The target was UPF0310 protein CBF30_03365 from Enterococcaceae, possibly a single domain of it.

Target sequence: MNATRYWIGVASYDHVSTGVKQQFCQVCHGKSTPLNRMNTGDWLIYYSPKYHFKDSEPYQHFTALGQILDAAAYQVEMAPHFLPFRRDVRYRKNITPLALSFVQQHPLWSEYQSRLRFGHFEIPHELFALIGKELTKYK

Starting nanobody, numbered sequentially along the chain: EVQLVESGGGLVQAGGSLRLSCVASGIDIEDMNMAWYRQPPGNERDWVATIDDDKTYYADSVKGRFTVSRDNAKNTLYLQMNSLEPEDTATYYCWDPWYNIWGQGTLVTVSS

Predicted starting complex, target first:
Amino acid sequence: MNATRYWIGVASYDHVSTGVKQQFCQVCHGKSTPLNRMNTGDWLIYYSPKYHFKDSEPYQHFTALGQILDAAAYQVEMAPHFLPFRRDVRYRKNITPLALSFVQQHPLWSEYQSRLRFGHFEIPHELFALIGKELTKYK
Amino acid sequence: EVQLVESGGGLVQAGGSLRLSCVASGIDIEDMNMAWYRQPPGNERDWVATIDDDKTYYADSVKGRFTVSRDNAKNTLYLQMNSLEPEDTATYYCWDPWYNIWGQGTLVTVSS
Repeated sequence: MNATRYWIGVASYDHVSTGVKQQFCQVCHGKSTPLNRMNTGDWLIYYSPKYHFKDSEPYQHFTALGQILDAAAYQVEMAPHFLPFRRDVRYRKNITPLALSFVQQHPLWSEYQSRLRFGHFEIPHELFALIGKELTKYK
Repeated sequence: EVQLVESGGGLVQAGGSLRLSCVASGIDIEDMNMAWYRQPPGNERDWVATIDDDKTYYADSVKGRFTVSRDNAKNTLYLQMNSLEPEDTATYYCWDPWYNIWGQGTLVTVSS
């Protein structure tokens, strides 16, 4: 049995909101490899640099928290020859979006800030616990 | 700011060729699914071509005549259009379906 791992995915809040409503995740432009790296029971936190992707103003909040379910990645055809991969996630309810600036105060975060441009990456339990606690502190 | 900007359209005689460009800014298109659509006058947008990694796909009406490609170093998507016909007259758009971003379009007019 492998140890539980913790991940950050990057997507605009409107994209995250669709996935939360329909209980799936998509990362890295719909590629399968990042999804296949996550094991059942791993945790995913979303970071949203913008509320809507096209917005000129930043949003910069952590916006979702969920656990990877026991199912393989699957494709959905969304346009001719555009079949992004998804993975099923059970998202926590009643989260409060958390400003990036809160997390930037923590010394450990400096090693991970630049990884946000990759769209999906693993984090240590300490960072997951910090962010997850704040996302869920109001229930 | 994220933009897709098409260029290279114009007036061309039937049988001629044009190369359209779609320059992306604010996003990196290297690993993305990207597509060309066209909107003939008075009609809806029709799918033309898709590139996904190194694989390309074409609508039956353009297969063998059009080639989609990209130059990752220039962050640019191309559509090479050969053996143009009057029915190819349309405004051509590039599209990033992941972000749902469209360009403004470039007009191609093919005269007989």

All structures and binding changes here were predicted, not measured.

## Variant 1: D31E

D31E lengthened a CDR1 residue whose backbone hydrogen-bonded to target K31. In the prediction, the variant looked neither better nor worse than the starting nanobody, which remained the current lead. E31 lost that bond and lay against target H29, perhaps an even trade.

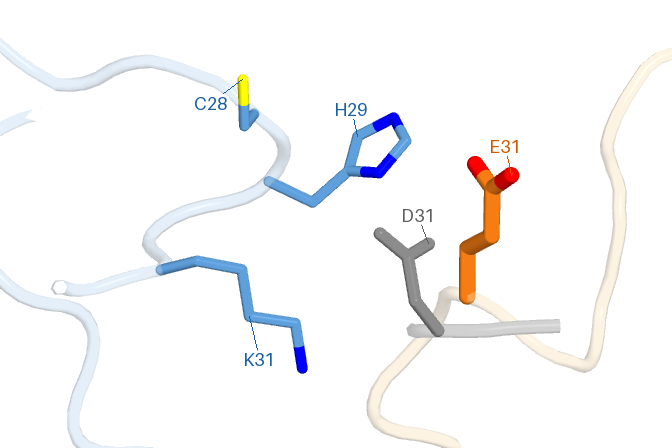
D31E with target C28, H29 and K31, showing the old side chain in gray, the new in orange and target residues in blue. Dashes in these pictures mark polar contacts in a single prediction; the text goes by what most predictions agree on, which may be fewer bonds.

## Variant 2: N33S, Y57R, Y99M, I101F

N33S and Y57R replaced residues contacting target H81, with N33 also touching target F82. Y99M and I101F replaced CDR3 residues that together covered target H29, F53 and K54. The predicted result was far weaker binding. No reliable pose emerged to explain the loss.

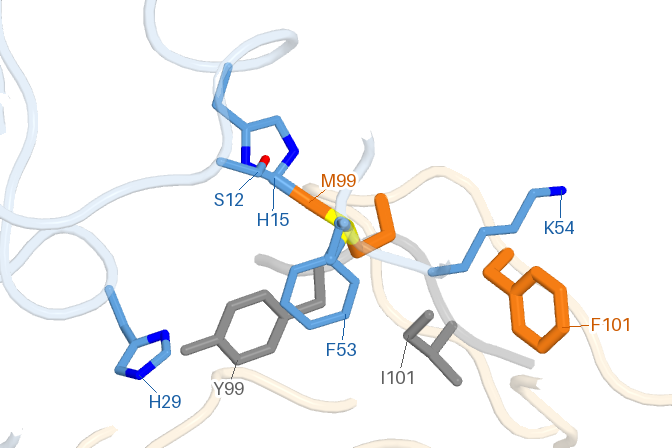
Y99M and I101F with target S12, H15, H29, F53 and K54.

## Variant 3: Y99H

Y99H shrank a CDR3 ring that hydrogen-bonded to target H29 and rested against target F53. Predicted affinity rose, and this variant became the current lead. H99 kept only the F53 contact. Elsewhere, binder T50 gained a hydrogen bond to the target P80 backbone, while binder D52 lost its salt bridge to target K31. The smaller ring may have let the nanobody settle more favorably.

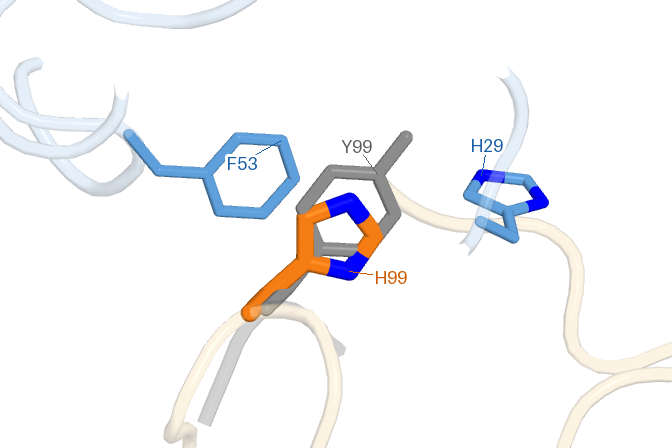
Y99H with target H29 and F53.

## Variant 4: M32L

M32L replaced a CDR1 methionine that only grazed target H29. With it in place, computed binding stayed level, and the current lead stood. Leucine made fuller contact with H29, but either hydrophobic side chain apparently served.

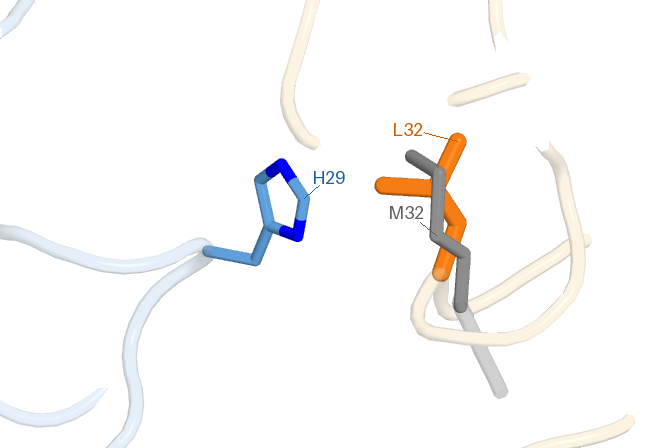
M32L with target H29.

## Variant 5: D31P, D52Q, Y57G, W95I

D31P and D52Q replaced aspartates that brushed target K31 and H81, respectively, while Y57G and W95I removed rings from against target H81 and A79. The modelled variant looked like a far worse binder than the current lead. P31 met target H29 and Q52 made only glancing contacts. G57 and I95 had no steady partners, and binder T50 lost its hydrogen bond. Lost aromatic packing plausibly contributed.

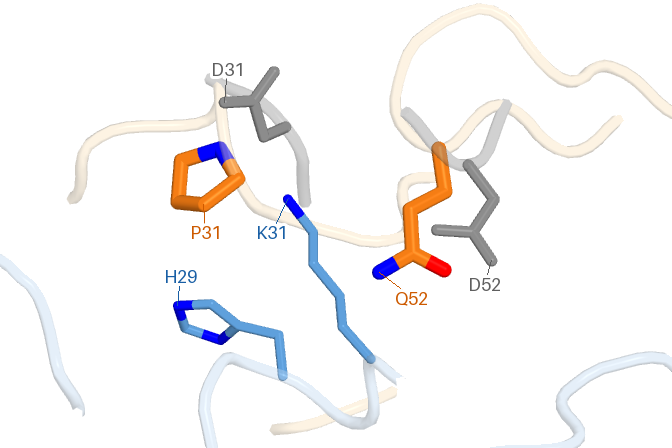
D31P and D52Q with target H29 and K31, the old binder overlaid on the new pose.

## Variant 6: N33D

N33D put a charge on the CDR1 residue that hydrogen-bonded to the target H81 backbone and touched target F82. The prediction was for much weaker binding. D33 kept only the F82 contact. Aspartate lacks asparagine's hydrogen-bond donor, and placing its charge against a hydrophobic ring was probably costly.

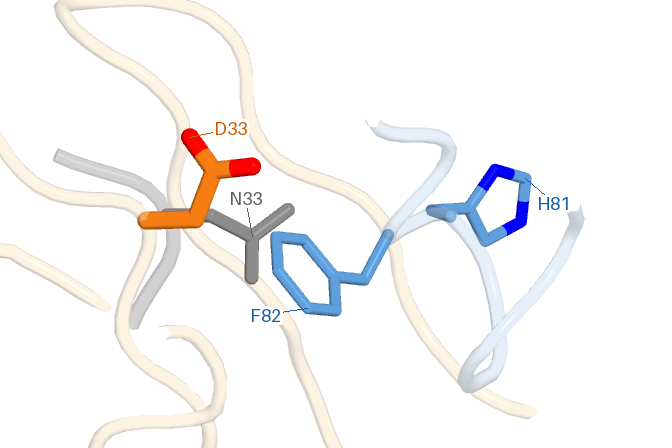
N33D with target H81 and F82.

## Variant 7: M32L, N33F, Y57R, I101Y

M32L, beside target H29, accompanied N33F and Y57R at the target's H81 loop and I101Y at target F53 and K54. Predicted affinity fell sharply. L32, F33 and Y101 lay against their predecessors' partners, but R57 scarcely reached H81. Binder D52 regained its salt bridge, while binder W47 lost target P80 and binder T50 lost both P80 and H81. Bulky F33 or charged R57 may have unseated this side of the interface.

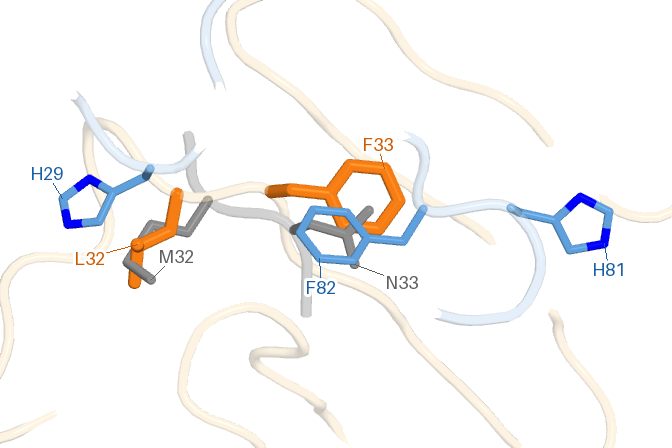
N33F and M32L with target H29, H81 and F82.

## Variant 8: E30S

E30S removed a CDR1 charge that had no lasting target contact. With serine in place, predicted binding stayed level, and the substitution was not kept. S30 also had no steady partner, which probably explained the tolerance.

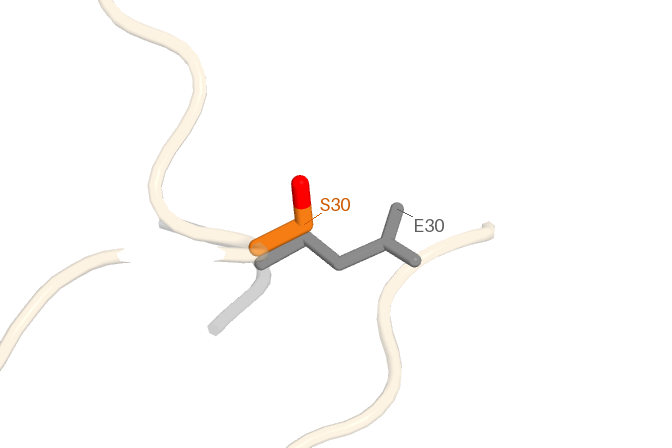
E30S, with no target residue near enough to draw.

## Variant 9: E30D, T56I, H99Y, N100D

E30D, T56I and N100D changed residues without stable target contacts, while H99Y restored tyrosine beside target F53. The variant looked far worse than the current lead in the prediction. Y99 recovered its hydrogen bond to target H29, D100 grazed target K54, and the other two remained unengaged. Undoing the favorable Y99H likely contributed, though its share was not isolated.

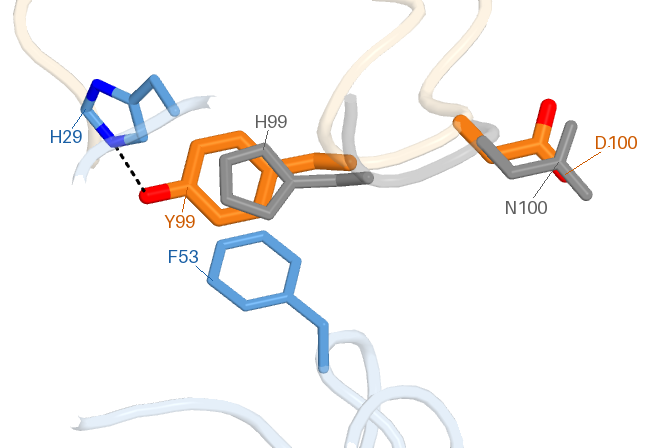
H99Y and N100D with target H29 and F53.

## Variant 10: D52L

D52L put a hydrophobic side chain in place of a CDR2 aspartate that only brushed target H81. The computed outcome was far weaker binding, with no dependable pose. So slight a contact did not explain the loss; aspartate may have supported the loop's shape or complemented the charge of target K31.

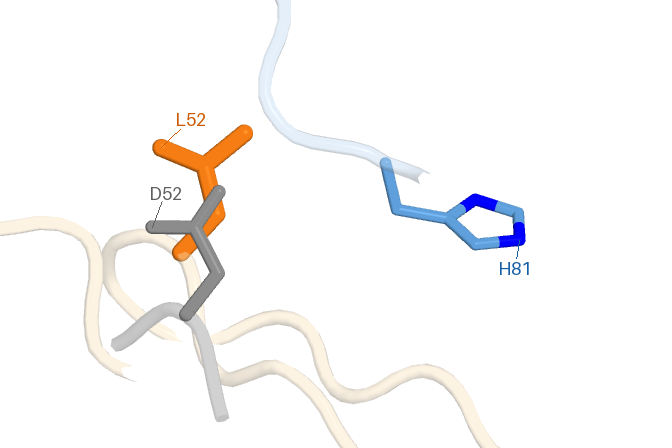
D52L with target H81.

## Variant 11: Y57K

Y57K replaced the CDR2 ring resting on target H81. Relative to the current lead, predicted affinity fell. K57 still touched H81 and binder D52 regained its salt bridge to target K31, but binder T50 lost its bond to target P80. A flexible lysine probably supported this target loop less well than a flat ring.

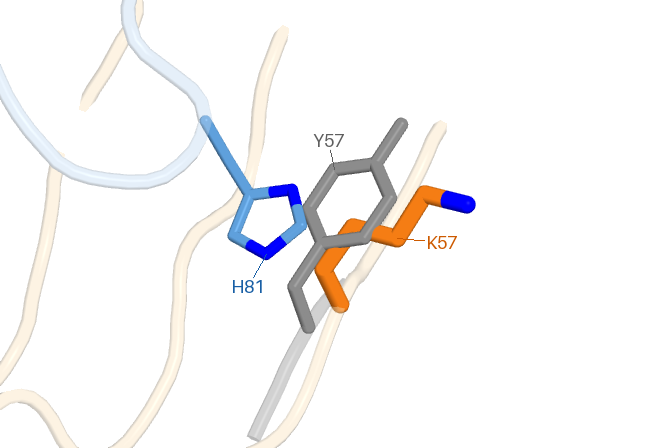
Y57K with target H81.

## Variant 12: E30D, D52Q, T56I, H99Y

E30D and T56I altered unengaged positions, D52Q a faint contact with target H81, and H99Y the ring on target F53. With these in place, modelled binding fell steeply. D30 and I56 stayed unengaged, Q52 touched target F82 and bonded to the target L83 backbone, and Y99 bonded to target H29. Binder N33 lost its bond to H81. The added hydrogen bonds apparently did not bring a better overall fit.

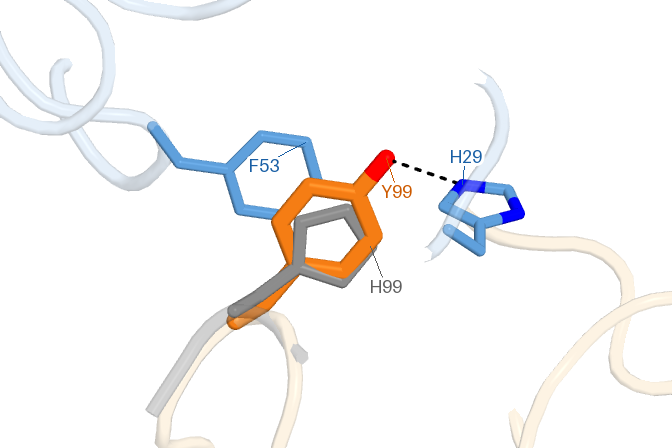
H99Y with target H29 and F53.

## Variant 13: W95F, P97T, W98F, I101T

W95F, P97T, W98F and I101T reworked CDR3. W98 had spanned target H15, Q26, V27, H29, G30 and F82, while the others covered target A79, F82, F53 and K54. The variant looked like a much poorer binder in the prediction and had no convincing pose. Losing hydrophobic surface and proline's rigidity together may have undermined the loop.

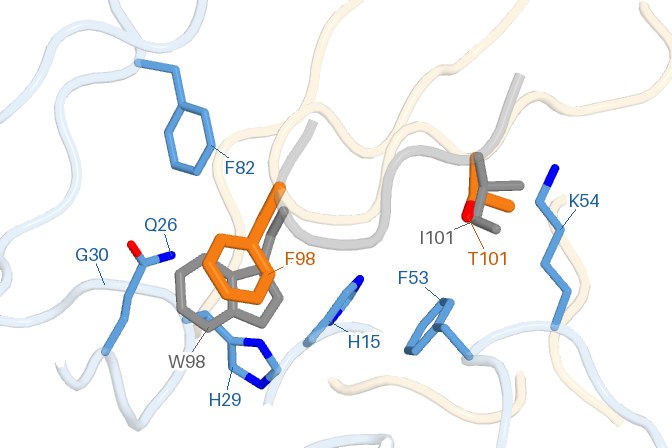
W98F and I101T with target H15, Q26, H29, G30, F53, K54 and F82.

## Variant 14: M32L, N33V, D54G, W98Y

M32L and N33V changed the CDR1 residues at target H29, H81 and F82, D54G an unengaged CDR2 residue, and W98Y the broad ring between target H15 and F82. The predicted result was stronger binding, and all four substitutions entered the current lead.

Y98 gave up target Q26 and V27 but hydrogen-bonded to H15, while L32 lay against H29. V33 lost the H81 backbone bond and kept F82, a suitable partner for a small hydrophobic side chain. M32L alone had been neutral, so the gain probably involved the other substitutions, none of which was isolated.

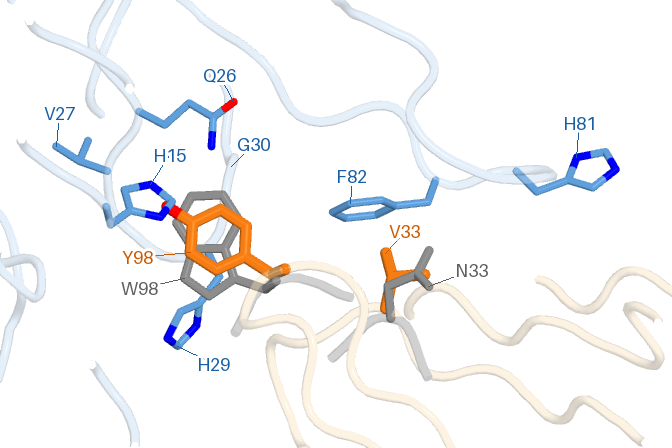
W98Y and N33V with target H15, Q26, V27, H29, G30, H81 and F82.

## Variant 15: I27S, D31N, V33I, Y57L

I27S, V33I and Y57L replaced residues lying against target F53, F82 and H81, respectively, and D31N one skimming target H29 and K31. Predicted affinity fell far below that of the current lead. Without a trustworthy pose, reduced packing at F53 and H81 was only a possible cause.

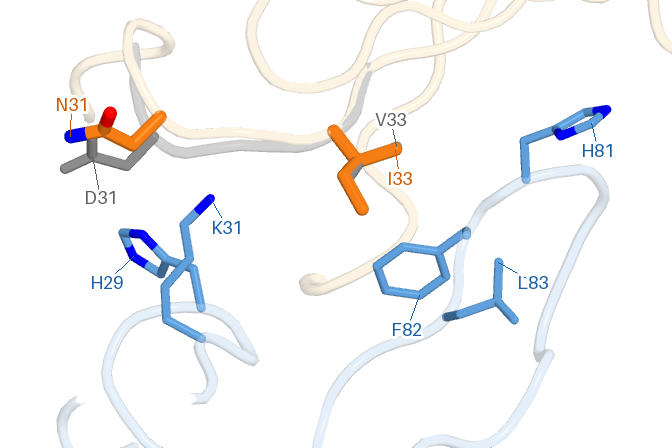
D31N and V33I with target H29, K31, H81, F82 and L83, the variant overlaid on the earlier design's pose.

## Variant 16: Y98H

Y98H shortened the CDR3 side chain that hydrogen-bonded to target H15 and touched target H29, G30 and F82. With histidine in place, computed binding fell. H98 bonded to the H29 backbone and kept F82 but lost H15 and G30, suggesting that it was too short to span the site.

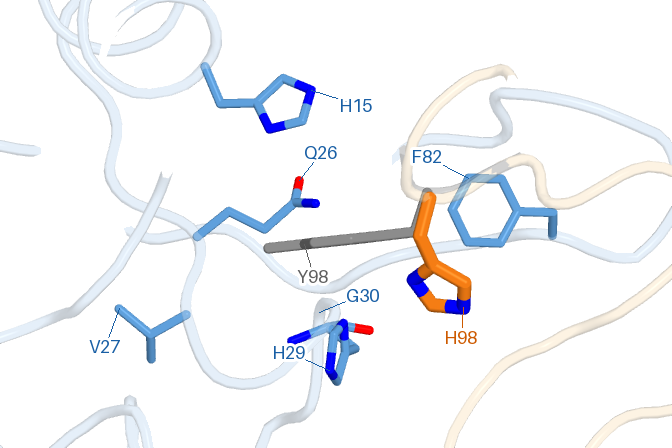
Y98H with target H15, Q26, V27, H29, G30 and F82.

## Variant 17: L32F, T50G, Y57F, P97V

L32F, Y57F and P97V changed residues touching target H29, H81 and F82, respectively, and T50G removed the side chain bonded to target P80. The modelled variant looked far worse than the current lead. No credible pose emerged, though losing threonine's hydroxyl and proline's constraint may have contributed.

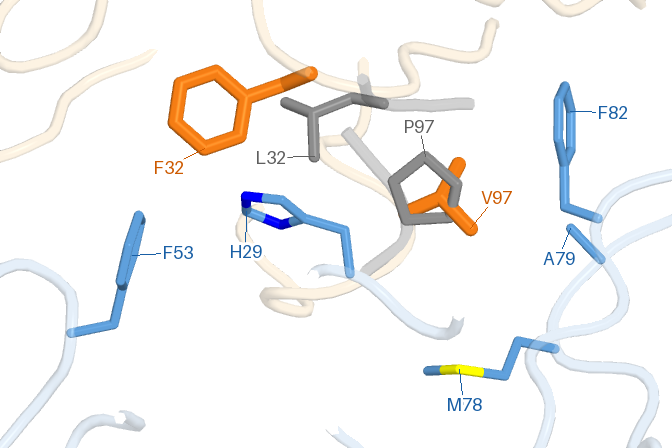
P97V and L32F with target H29, F53, M78, A79 and F82.

## The final design

Variant 14 was best overall, carrying M32L, N33V, D54G, W98Y and Y99H. It was predicted to bind far better than the starting nanobody, with moderate confidence in the modelled interface.

Final sequence: EVQLVESGGGLVQAGGSLRLSCVASGIDIEDLVMAWYRQPPGNERDWVATIDDGKTYYADSVKGRFTVSRDNAKNTLYLQMNSLEPEDTATYYCWDPYHNIWGQGTLVTVSS

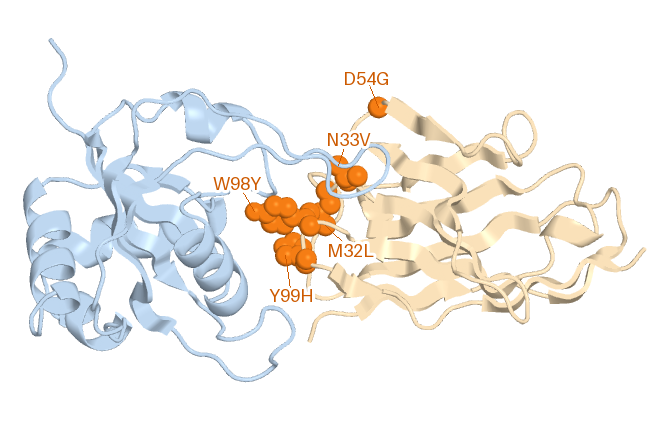
The final complex, with the target pale blue, the binder pale orange and side chains differing from the start as orange spheres.

The predictions favored a large aromatic at binder position 98, with tyrosine reaching target H15, H29, G30 and F82. Histidine was preferred to tyrosine at binder position 99, where it joined the binder's hydrophobic V2, I27 and I101 around target F53. The target's A79–F82 loop was held by binder W47, Y57, W95 and P97, the hydrogen-bonding T50, and a compact, uncharged residue at 33. Several of these were never varied alone, so their individual requirements remained uncertain. Leucine or methionine suited binder position 32, and E30S and D31E were tolerated.

The predictions disfavored aspartate at binder position 33, leucine at 52, lysine at 57 and histidine at 98, as well as combinations that stripped several packing side chains. Regaining the salt bridge to target K31 never rescued a variant; preserving the fit around target H81 and F82 appeared to matter more.